Mutating a nanobody against UPF0248 protein A7316_03630

The target, UPF0248 protein A7316_03630 from Candidatus Altiarchaeales, or possibly one domain of it: MGKIDFEKEVMEKDALNRIMWDPKLNPDDFEICYADRSELKRVNFSDIRVDGDFMVMGDKIIPVHRIRKIIRKGRVVWDKRRV

The starting nanobody: DVQLVESGGGLVQAGGSLRVSCAASGRTSSIYGMGWFRQAPGKEREFVAAIEWSSGSTYYADSVKGRFTISRDSAKNTVYLQMNSLKPEDTAVYYCAAKARYRRPGGTRGTYVTYWGQGTQVTVSS

A model of the two together, with the target as the first chain:
Amino acid sequence: MGKIDFEKEVMEKDALNRIMWDPKLNPDDFEICYADRSELKRVNFSDIRVDGDFMVMGDKIIPVHRIRKIIRKGRVVWDKRRV
Amino acid sequence: DVQLVESGGGLVQAGGSLRVSCAASGRTSSIYGMGWFRQAPGKEREFVAAIEWSSGSTYYADSVKGRFTISRDSAKNTVYLQMNSLKPEDTAVYYCAAKARYRRPGGTRGTYVTYWGQGTQVTVSS
């Protein structure tokens, strides 16, 4: 199987767009790790709604720049610190 | 259900321009984005461009950046792809896609669905 990585996706929302639009990817395979105050939290991509520069999760609205890692099938495929 | 009707494909000389459009009808209230894919003979379908419905944010494949522009008319549930500086490599069937997200009863988890049009042929001659 070919490597799935998001190295060309410099911005957080470019990575999210690829999850939503790449025909080889299933959004249900992805989790998003984001900073929430002093904690790093993890959410299934299927539990968020992307709205421009924000992620909506129930009653929370989180800026996409808070994303730290994106995980596909248990493997980190995008990491904000890699740059 | 959502129905997608593409139009505007055709034959154009290299360096020329062409505009394709796609109108969505049916259960359109859950659409969060529309976009274009293309498929050349013997190749896999590839992403071309997309636009988020609420924000208007646009996304492009590297191969078309600076040459193609996606836009929308949300009142008509229609997306457009303006293709400039066309190359023979752009020859393909162009498919409209609409992505919808439906909430499941009793929960926050969504179900993602993709709708496809029949495609419109774009041929770029040298």

The site centers on a target helix bearing Asn17, Met20 and Trp21, and on a stretch from Phe45 to Gly52. The nanobody's framework Phe37 and Phe47 meet target Trp21, while its three CDR loops spread across the rest. Numbering is sequential along each chain, not by an antibody scheme.

All structures and outcomes here are computed, and none has been checked by experiment. Each mutant is built on the incumbent, the best design so far, and compared with it. Mutations are always in the nanobody.

What do Ser55Thr and Tyr112Arg do together? Ser55, in CDR2, grazes target Gly52. Tyr112, in CDR3, rests on target Pro27, Phe45 and Ser46 and hydrogen-bonds to the Ile48 backbone.

Result: Predicted affinity is lower, and the model cannot place the nanobody reliably. Arginine may suit that largely nonpolar patch poorly, though neither mutation is tested alone.

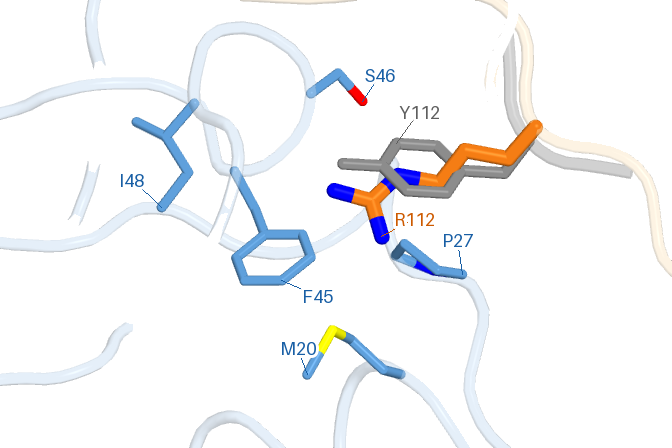
Tyr112Arg overlaid on the incumbent's pose near target Pro27, Phe45 and Ser46, with the old side chain gray, the new one orange and target residues blue. Only one of the repeated predictions is pictured each time, with dashes for its possible hydrogen bonds; the text counts only contacts that most of the models share.

What about Gly35Glu, at a CDR1 position just brushing target Trp21?

Result: Computed binding holds level. Glu35 lies against target Trp21, but the nanobody's Phe37 and Phe47 lose that ring, so the new contacts may simply replace old ones.

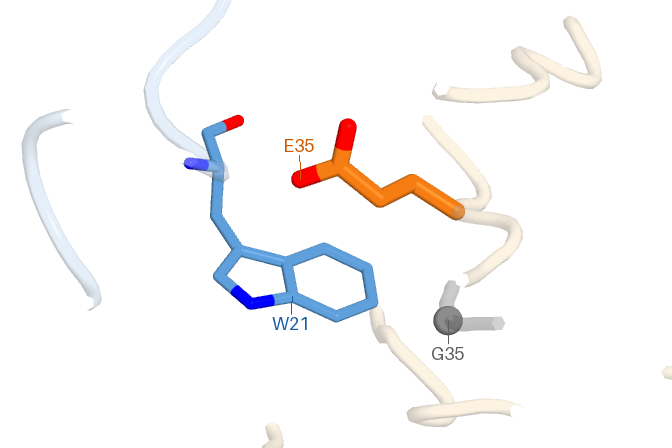
Gly35Glu beside target Trp21.

What happens with Arg109Asn in CDR3, where the arginine skims target Asn44, Ser46 and Asp47?

Result: The mutant scores about the same. Asparagine skims the same residues, suggesting that the charge contributes little here.

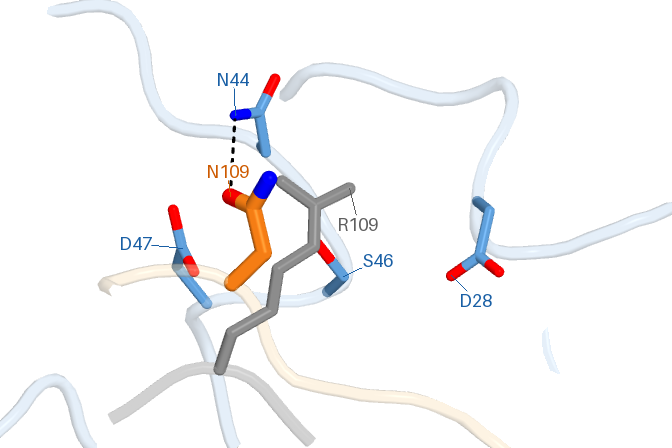
Arg109Asn near target Asn44, Ser46 and Asp47.

How do Ser55Leu and Lys99Val fare? Ser55 is at the edge, by target Gly52, while CDR3's Lys99 lies on target Met20 and Trp21 and hydrogen-bonds to the Met20 backbone.

Result: Predicted affinity hardly moves. Val99 gives up the bond but keeps the packing, Leu55 settles on target Gly52, and the nanobody's Tyr32 reaches target Val50. The gains may offset the loss.

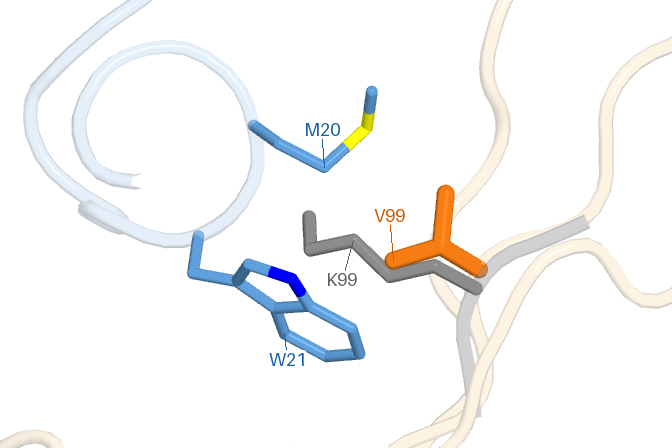
Lys99Val against target Met20 and Trp21.

What of Glu52Asp with Tyr112Phe? The nanobody's Glu52, in CDR2, bonds to the backbone of target Gly52, and Tyr112 to that of target Ile48.

Result: There is no clear change in computed binding. Both bonds disappear, while Phe112 stays on target Pro27, Phe45 and Ser46. Neither bond looks essential.

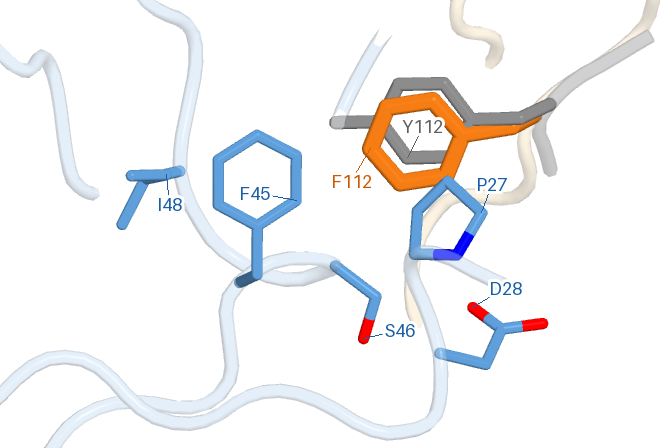
Tyr112Phe among target Pro27, Phe45, Ser46 and Ile48.

What follows from Gly33Leu, Ser55Asp and Arg109His? The original residues lightly touch the target at Trp21, Gly52 and around Ser46, respectively.

Result: This mutant is less likely to bind, by the model, and has no dependable pose. Leucine could crowd CDR1, or aspartate could repel target Asp51, but there are no contacts to decide it.

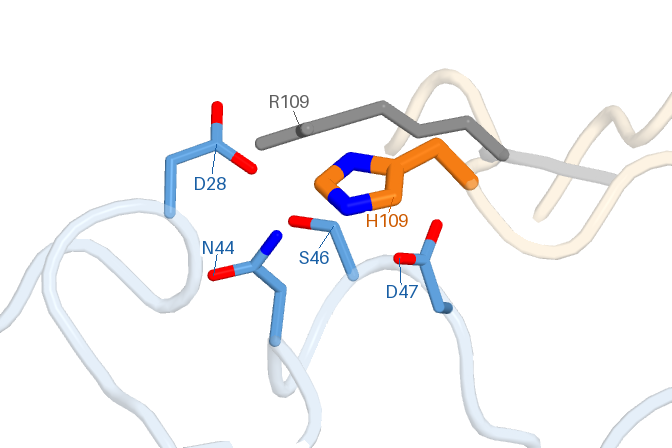
Arg109His overlaid on the incumbent's pose near target Asn44, Ser46 and Asp47.

And Ser55His, Arg109Val and Gly110Pro? The first two positions are peripheral, while Gly110, in CDR3, makes a backbone-to-backbone hydrogen bond with target Ser46.

Result: Predicted affinity falls, and the pose is uncertain. Proline lacks a backbone NH and restricts a loop's shape, making it a plausible but unproven cause.

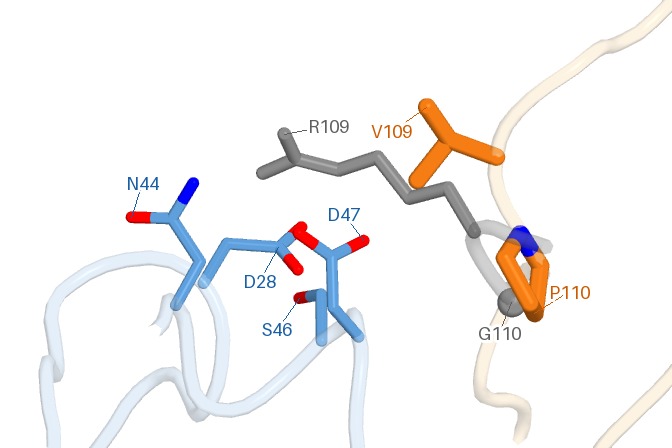
Arg109Val and Gly110Pro overlaid on the incumbent's pose near target Ser46 and Asp47.

What does Tyr59Met do in CDR2, where the ring lies against target Asn17?

Result: It scores level with the incumbent. Methionine keeps target Asn17 and also reaches Trp21, so a flexible nonpolar chain seems an adequate stand-in.

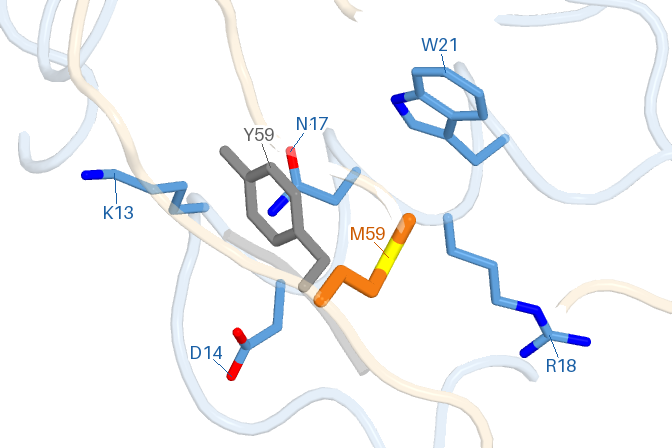
Tyr59Met beside target Asn17 and Trp21.

How about Tyr59Lys, Lys99Arg and Gly110Phe? The existing residues contact target Asn17, the Met20 and Trp21 pair, and Ser46, respectively.

Result: Computed binding stays much the same. Lys59 loses steady contact, Arg99 does what lysine did, and Phe110 keeps its backbone bond while packing on target Ile48 and Arg49. The nanobody's Arg104 pairs with target Asp28, but its Arg101 sits near the like-charged target Arg49. These shifts may cancel.

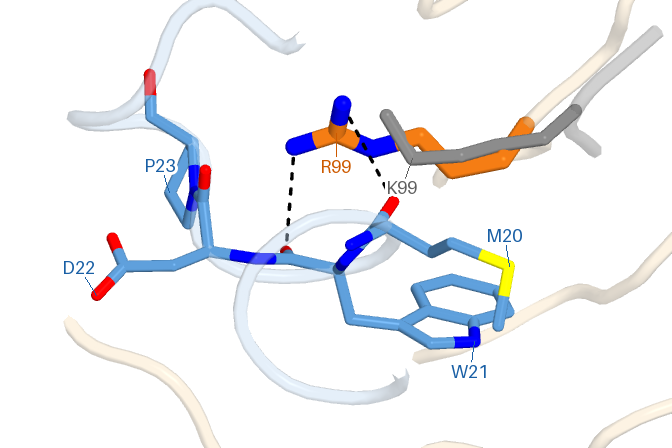
Lys99Arg against target Met20 and Trp21.

What comes of Ser57Gly, Arg101Ser and Gly110Glu? Ser57, in CDR2, brushes target Lys13, while CDR3's Arg101 and Gly110 both bond to the target Ser46 backbone.

Result: Predicted affinity is essentially unchanged. Gly57 loses touch and both bonds go, leaving Ser101 and Glu110 only grazing the target. The contacts do not explain why this costs so little.

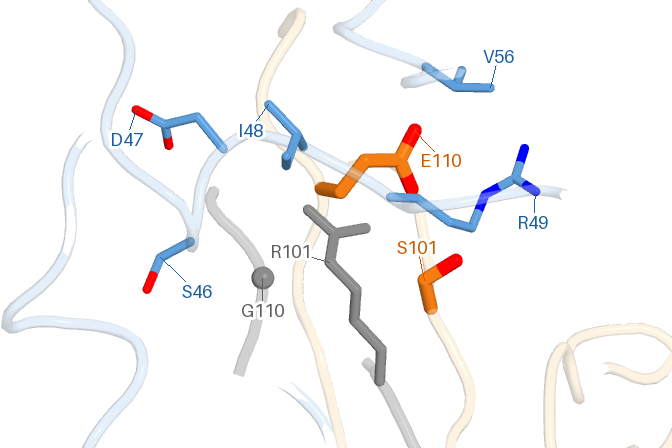
Arg101Ser and Gly110Glu near target Ser46, Asp47 and Arg49.

What do Gly106Leu and Tyr112Asn bring to CDR3? Gly106 has no lasting target contact, and Tyr112 covers target Pro27, Phe45 and Ser46.

Result: The model finds this mutant about as likely to bind. Leu106 stays clear, and Asn112 trades the packing for a hydrogen bond to target Ser46. In this design, a ring at 112 is apparently optional.

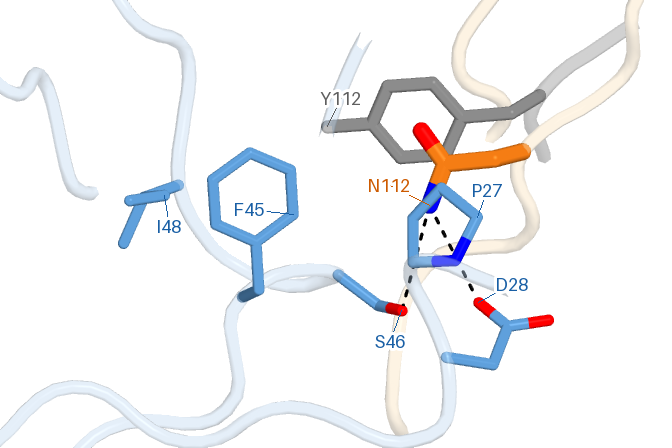
Tyr112Asn near target Pro27, Phe45 and Ser46.

What happens with Ser55Gly, Gly110Arg and Tyr112Phe? The old residues graze target Gly52, bond to target Ser46 and cover the target's Pro27 patch, respectively.

Result: Predicted affinity rises sharply, and this mutant becomes the incumbent. Arg110 forms a salt bridge with target Asp47, and its backbone bonds to Ser46 and Asp47. Phe112 adds target Met20 to its packing, while Gly55 only brushes target Asp51. Pairing opposite charges is an appealing explanation, since Tyr112Phe appeared earlier without a gain, but no mutation is isolated.

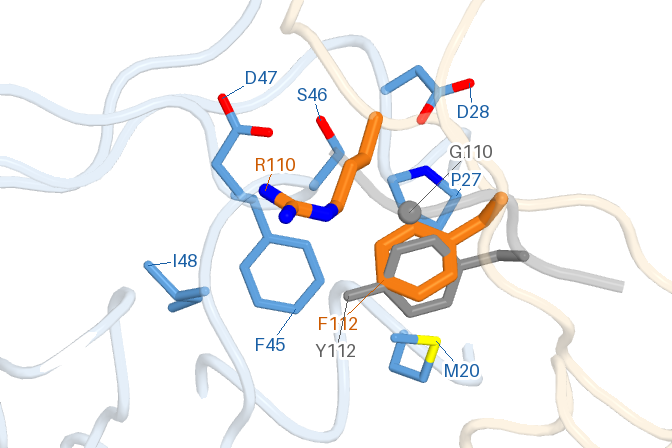
Tyr112Phe and Gly110Arg near target Met20, Pro27, Ser46 and Asp47.

How do Tyr32Lys and Arg109Tyr fare? Tyr32, in CDR1, now packs against target Met20 and Arg49 and bonds to the Val50 backbone. Arg109 now touches target Asn44 and bonds to the Asp28 backbone.

Result: Computed binding goes down. Lys32 only skims target Met20, Tyr109 loses contact, and Arg110 loses its backbone bonds. Removing the ring at 32 may matter, as may disturbing CDR3.

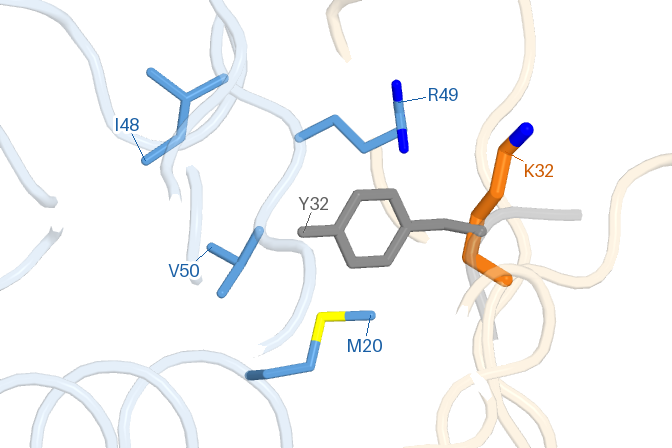
Tyr32Lys near target Met20, Arg49 and Val50.

What about Tyr32Trp with Arg101Tyr? Tyr32 spans target Met20, Arg49 and Val50. Arg101 bonds to the target Ser46 and Ile48 backbones, close to positively charged Arg49.

Result: The mutant scores far above the incumbent and replaces it. Trp32 packs against target Leu16, Asn17, Met20 and Phe45, a mostly hydrophobic surface suited to its broad ring. Tyr101 takes over the packing on target Arg49 and the Val50 backbone bond, removing a likely repulsion. The nanobody's Ser54 also gains bonds to the target Val50 and Gly52 backbones. The two rings seem to work as a pair.

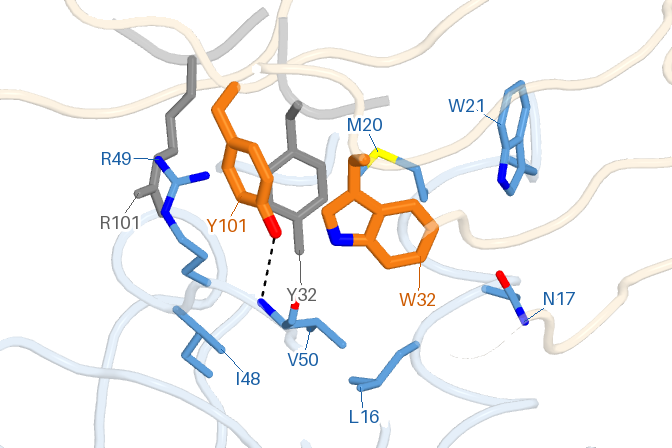
Tyr32Trp and Arg101Tyr among target Leu16, Met20, Arg49 and Val50.

What do Gly35Val and Phe112Leu do? Gly35 lies just beside target Trp21, and Phe112 covers target Met20, Pro27, Phe45 and Ser46.

Result: Predicted affinity is much lower, with no trustworthy pose. Branched valine might crowd the site, or leucine might fill its patch poorly. Earlier mutants tolerated Glu35 and Asn112, so the cause remains open.

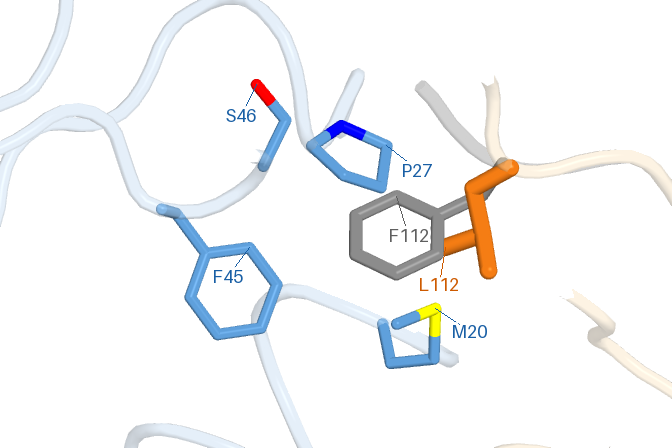
Phe112Leu overlaid on the incumbent's pose near target Met20, Pro27 and Phe45.

What of Trp32His and Tyr59His? Trp32 sits on target Leu16, Asn17, Met20 and Phe45, and Tyr59 now on target Asn17, Arg18 and Trp21.

Result: Computed binding goes down steeply. His32 leaves the helix for target Arg49, and His59 retains only target Asn17. Smaller, more polar rings probably cover the helix less well. Position 32 is the stronger suspect, since 59 accepted other residues earlier.

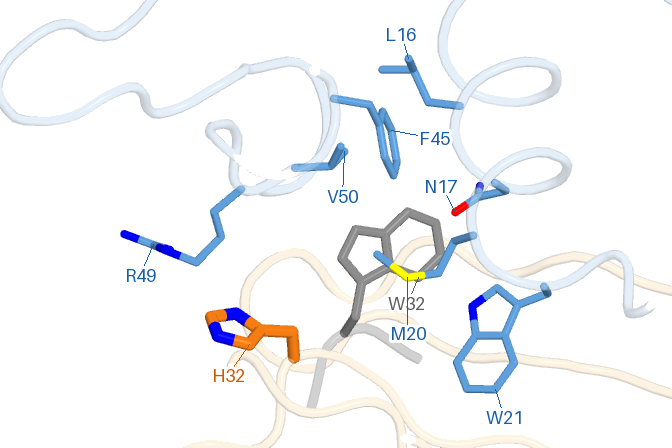
Trp32His near target Leu16, Met20, Phe45 and Arg49.

What is the effect of Tyr101Phe, which removes only the hydroxyl from a residue contacting target Arg49 and the Val50 backbone?

Result: The mutant scores far below the incumbent. Phe101 still lies on target Arg49, but the hydrogen bond is gone, and Trp32 loses target Leu16, Asn17 and Phe45. This single change suggests that the hydroxyl anchors an arrangement that keeps the tryptophan seated.

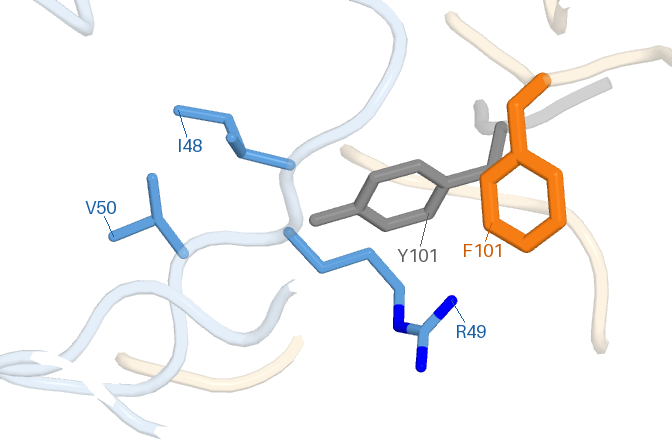
Tyr101Phe beside target Arg49 and Val50.

How about Glu52Gly, Gly55Ser and Tyr101Arg? The nanobody's Glu52 now grazes target Lys13, Asn17 and Val50, Gly55 grazes target Lys13 and Gly52, and Tyr101 holds target Arg49 and Val50.

Result: By the model, binding is far less likely. The new Gly52 makes no steady contact, Ser55 rests on target Asp51, and Arg101 bonds to the target Ile48 backbone, again close to Arg49. Trp32 slips off target Leu16 and Asn17, echoing the previous mutant and pointing to the lost tyrosine.

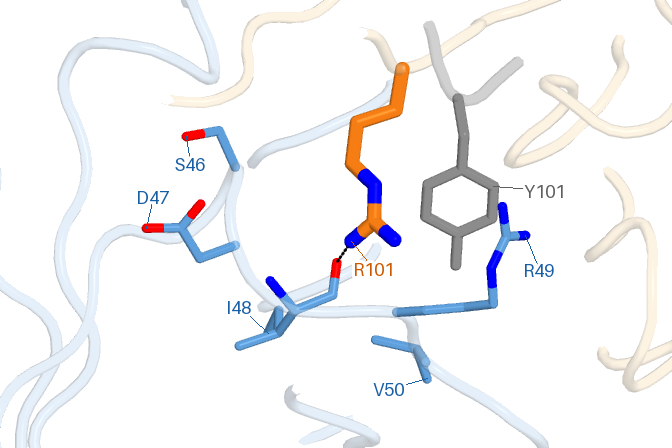
Tyr101Arg near target Ile48, Arg49 and Val50.

What does Ala50Gly do, at a CDR2 position whose methyl group presses on target Trp21?

Result: Predicted affinity is higher, and the mutation is kept. The nanobody's Gly50 only brushes target Trp21, but Trp32 now packs against it. Removing the methyl may give the two tryptophans room to meet.

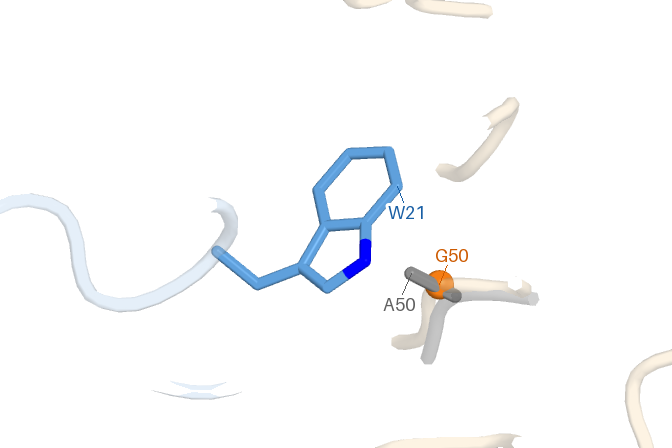
Ala50Gly beside target Trp21.

That mutant is the best overall, with a confidently modelled interface and predicted affinity far above the start. It carries Tyr32Trp, Ala50Gly, Ser55Gly, Arg101Tyr, Gly110Arg and Tyr112Phe.

Its sequence: DVQLVESGGGLVQAGGSLRVSCAASGRTSSIWGMGWFRQAPGKEREFVAGIEWSGGSTYYADSVKGRFTISRDSAKNTVYLQMNSLKPEDTAVYYCAAKAYYRRPGGTRRTFVTYWGQGTQVTVSS

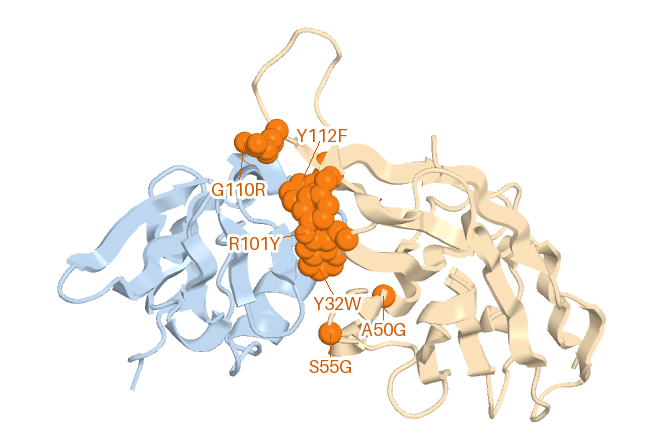
The final complex, with the target pale blue, the nanobody pale orange and side chains that differ from the start as orange spheres.

The predictions favor broad nonpolar cover for the target helix. Nanobody Trp32 lies across target Leu16, Asn17, Met20 and Trp21, while Phe37, Phe47, Tyr59 and Lys99 surround that Trp21 and glycine at 50 appears to leave it room. Along the target strand, they favor tyrosine at 101, with a ring for Arg49 and a hydroxyl for the Val50 backbone. With less certain individual credit, they favor arginine at 110 opposite target Asp47, phenylalanine at 112 on target Met20, Pro27 and Phe45, and glycine at 55.

Above all, the predictions argue against removing the hydroxyl at 101. Mutants with several changes also caution against returning a positive charge there beside target Arg49, putting lysine or histidine at 32, proline at 110 or arginine at 112, and combining valine at 35 with leucine at 112.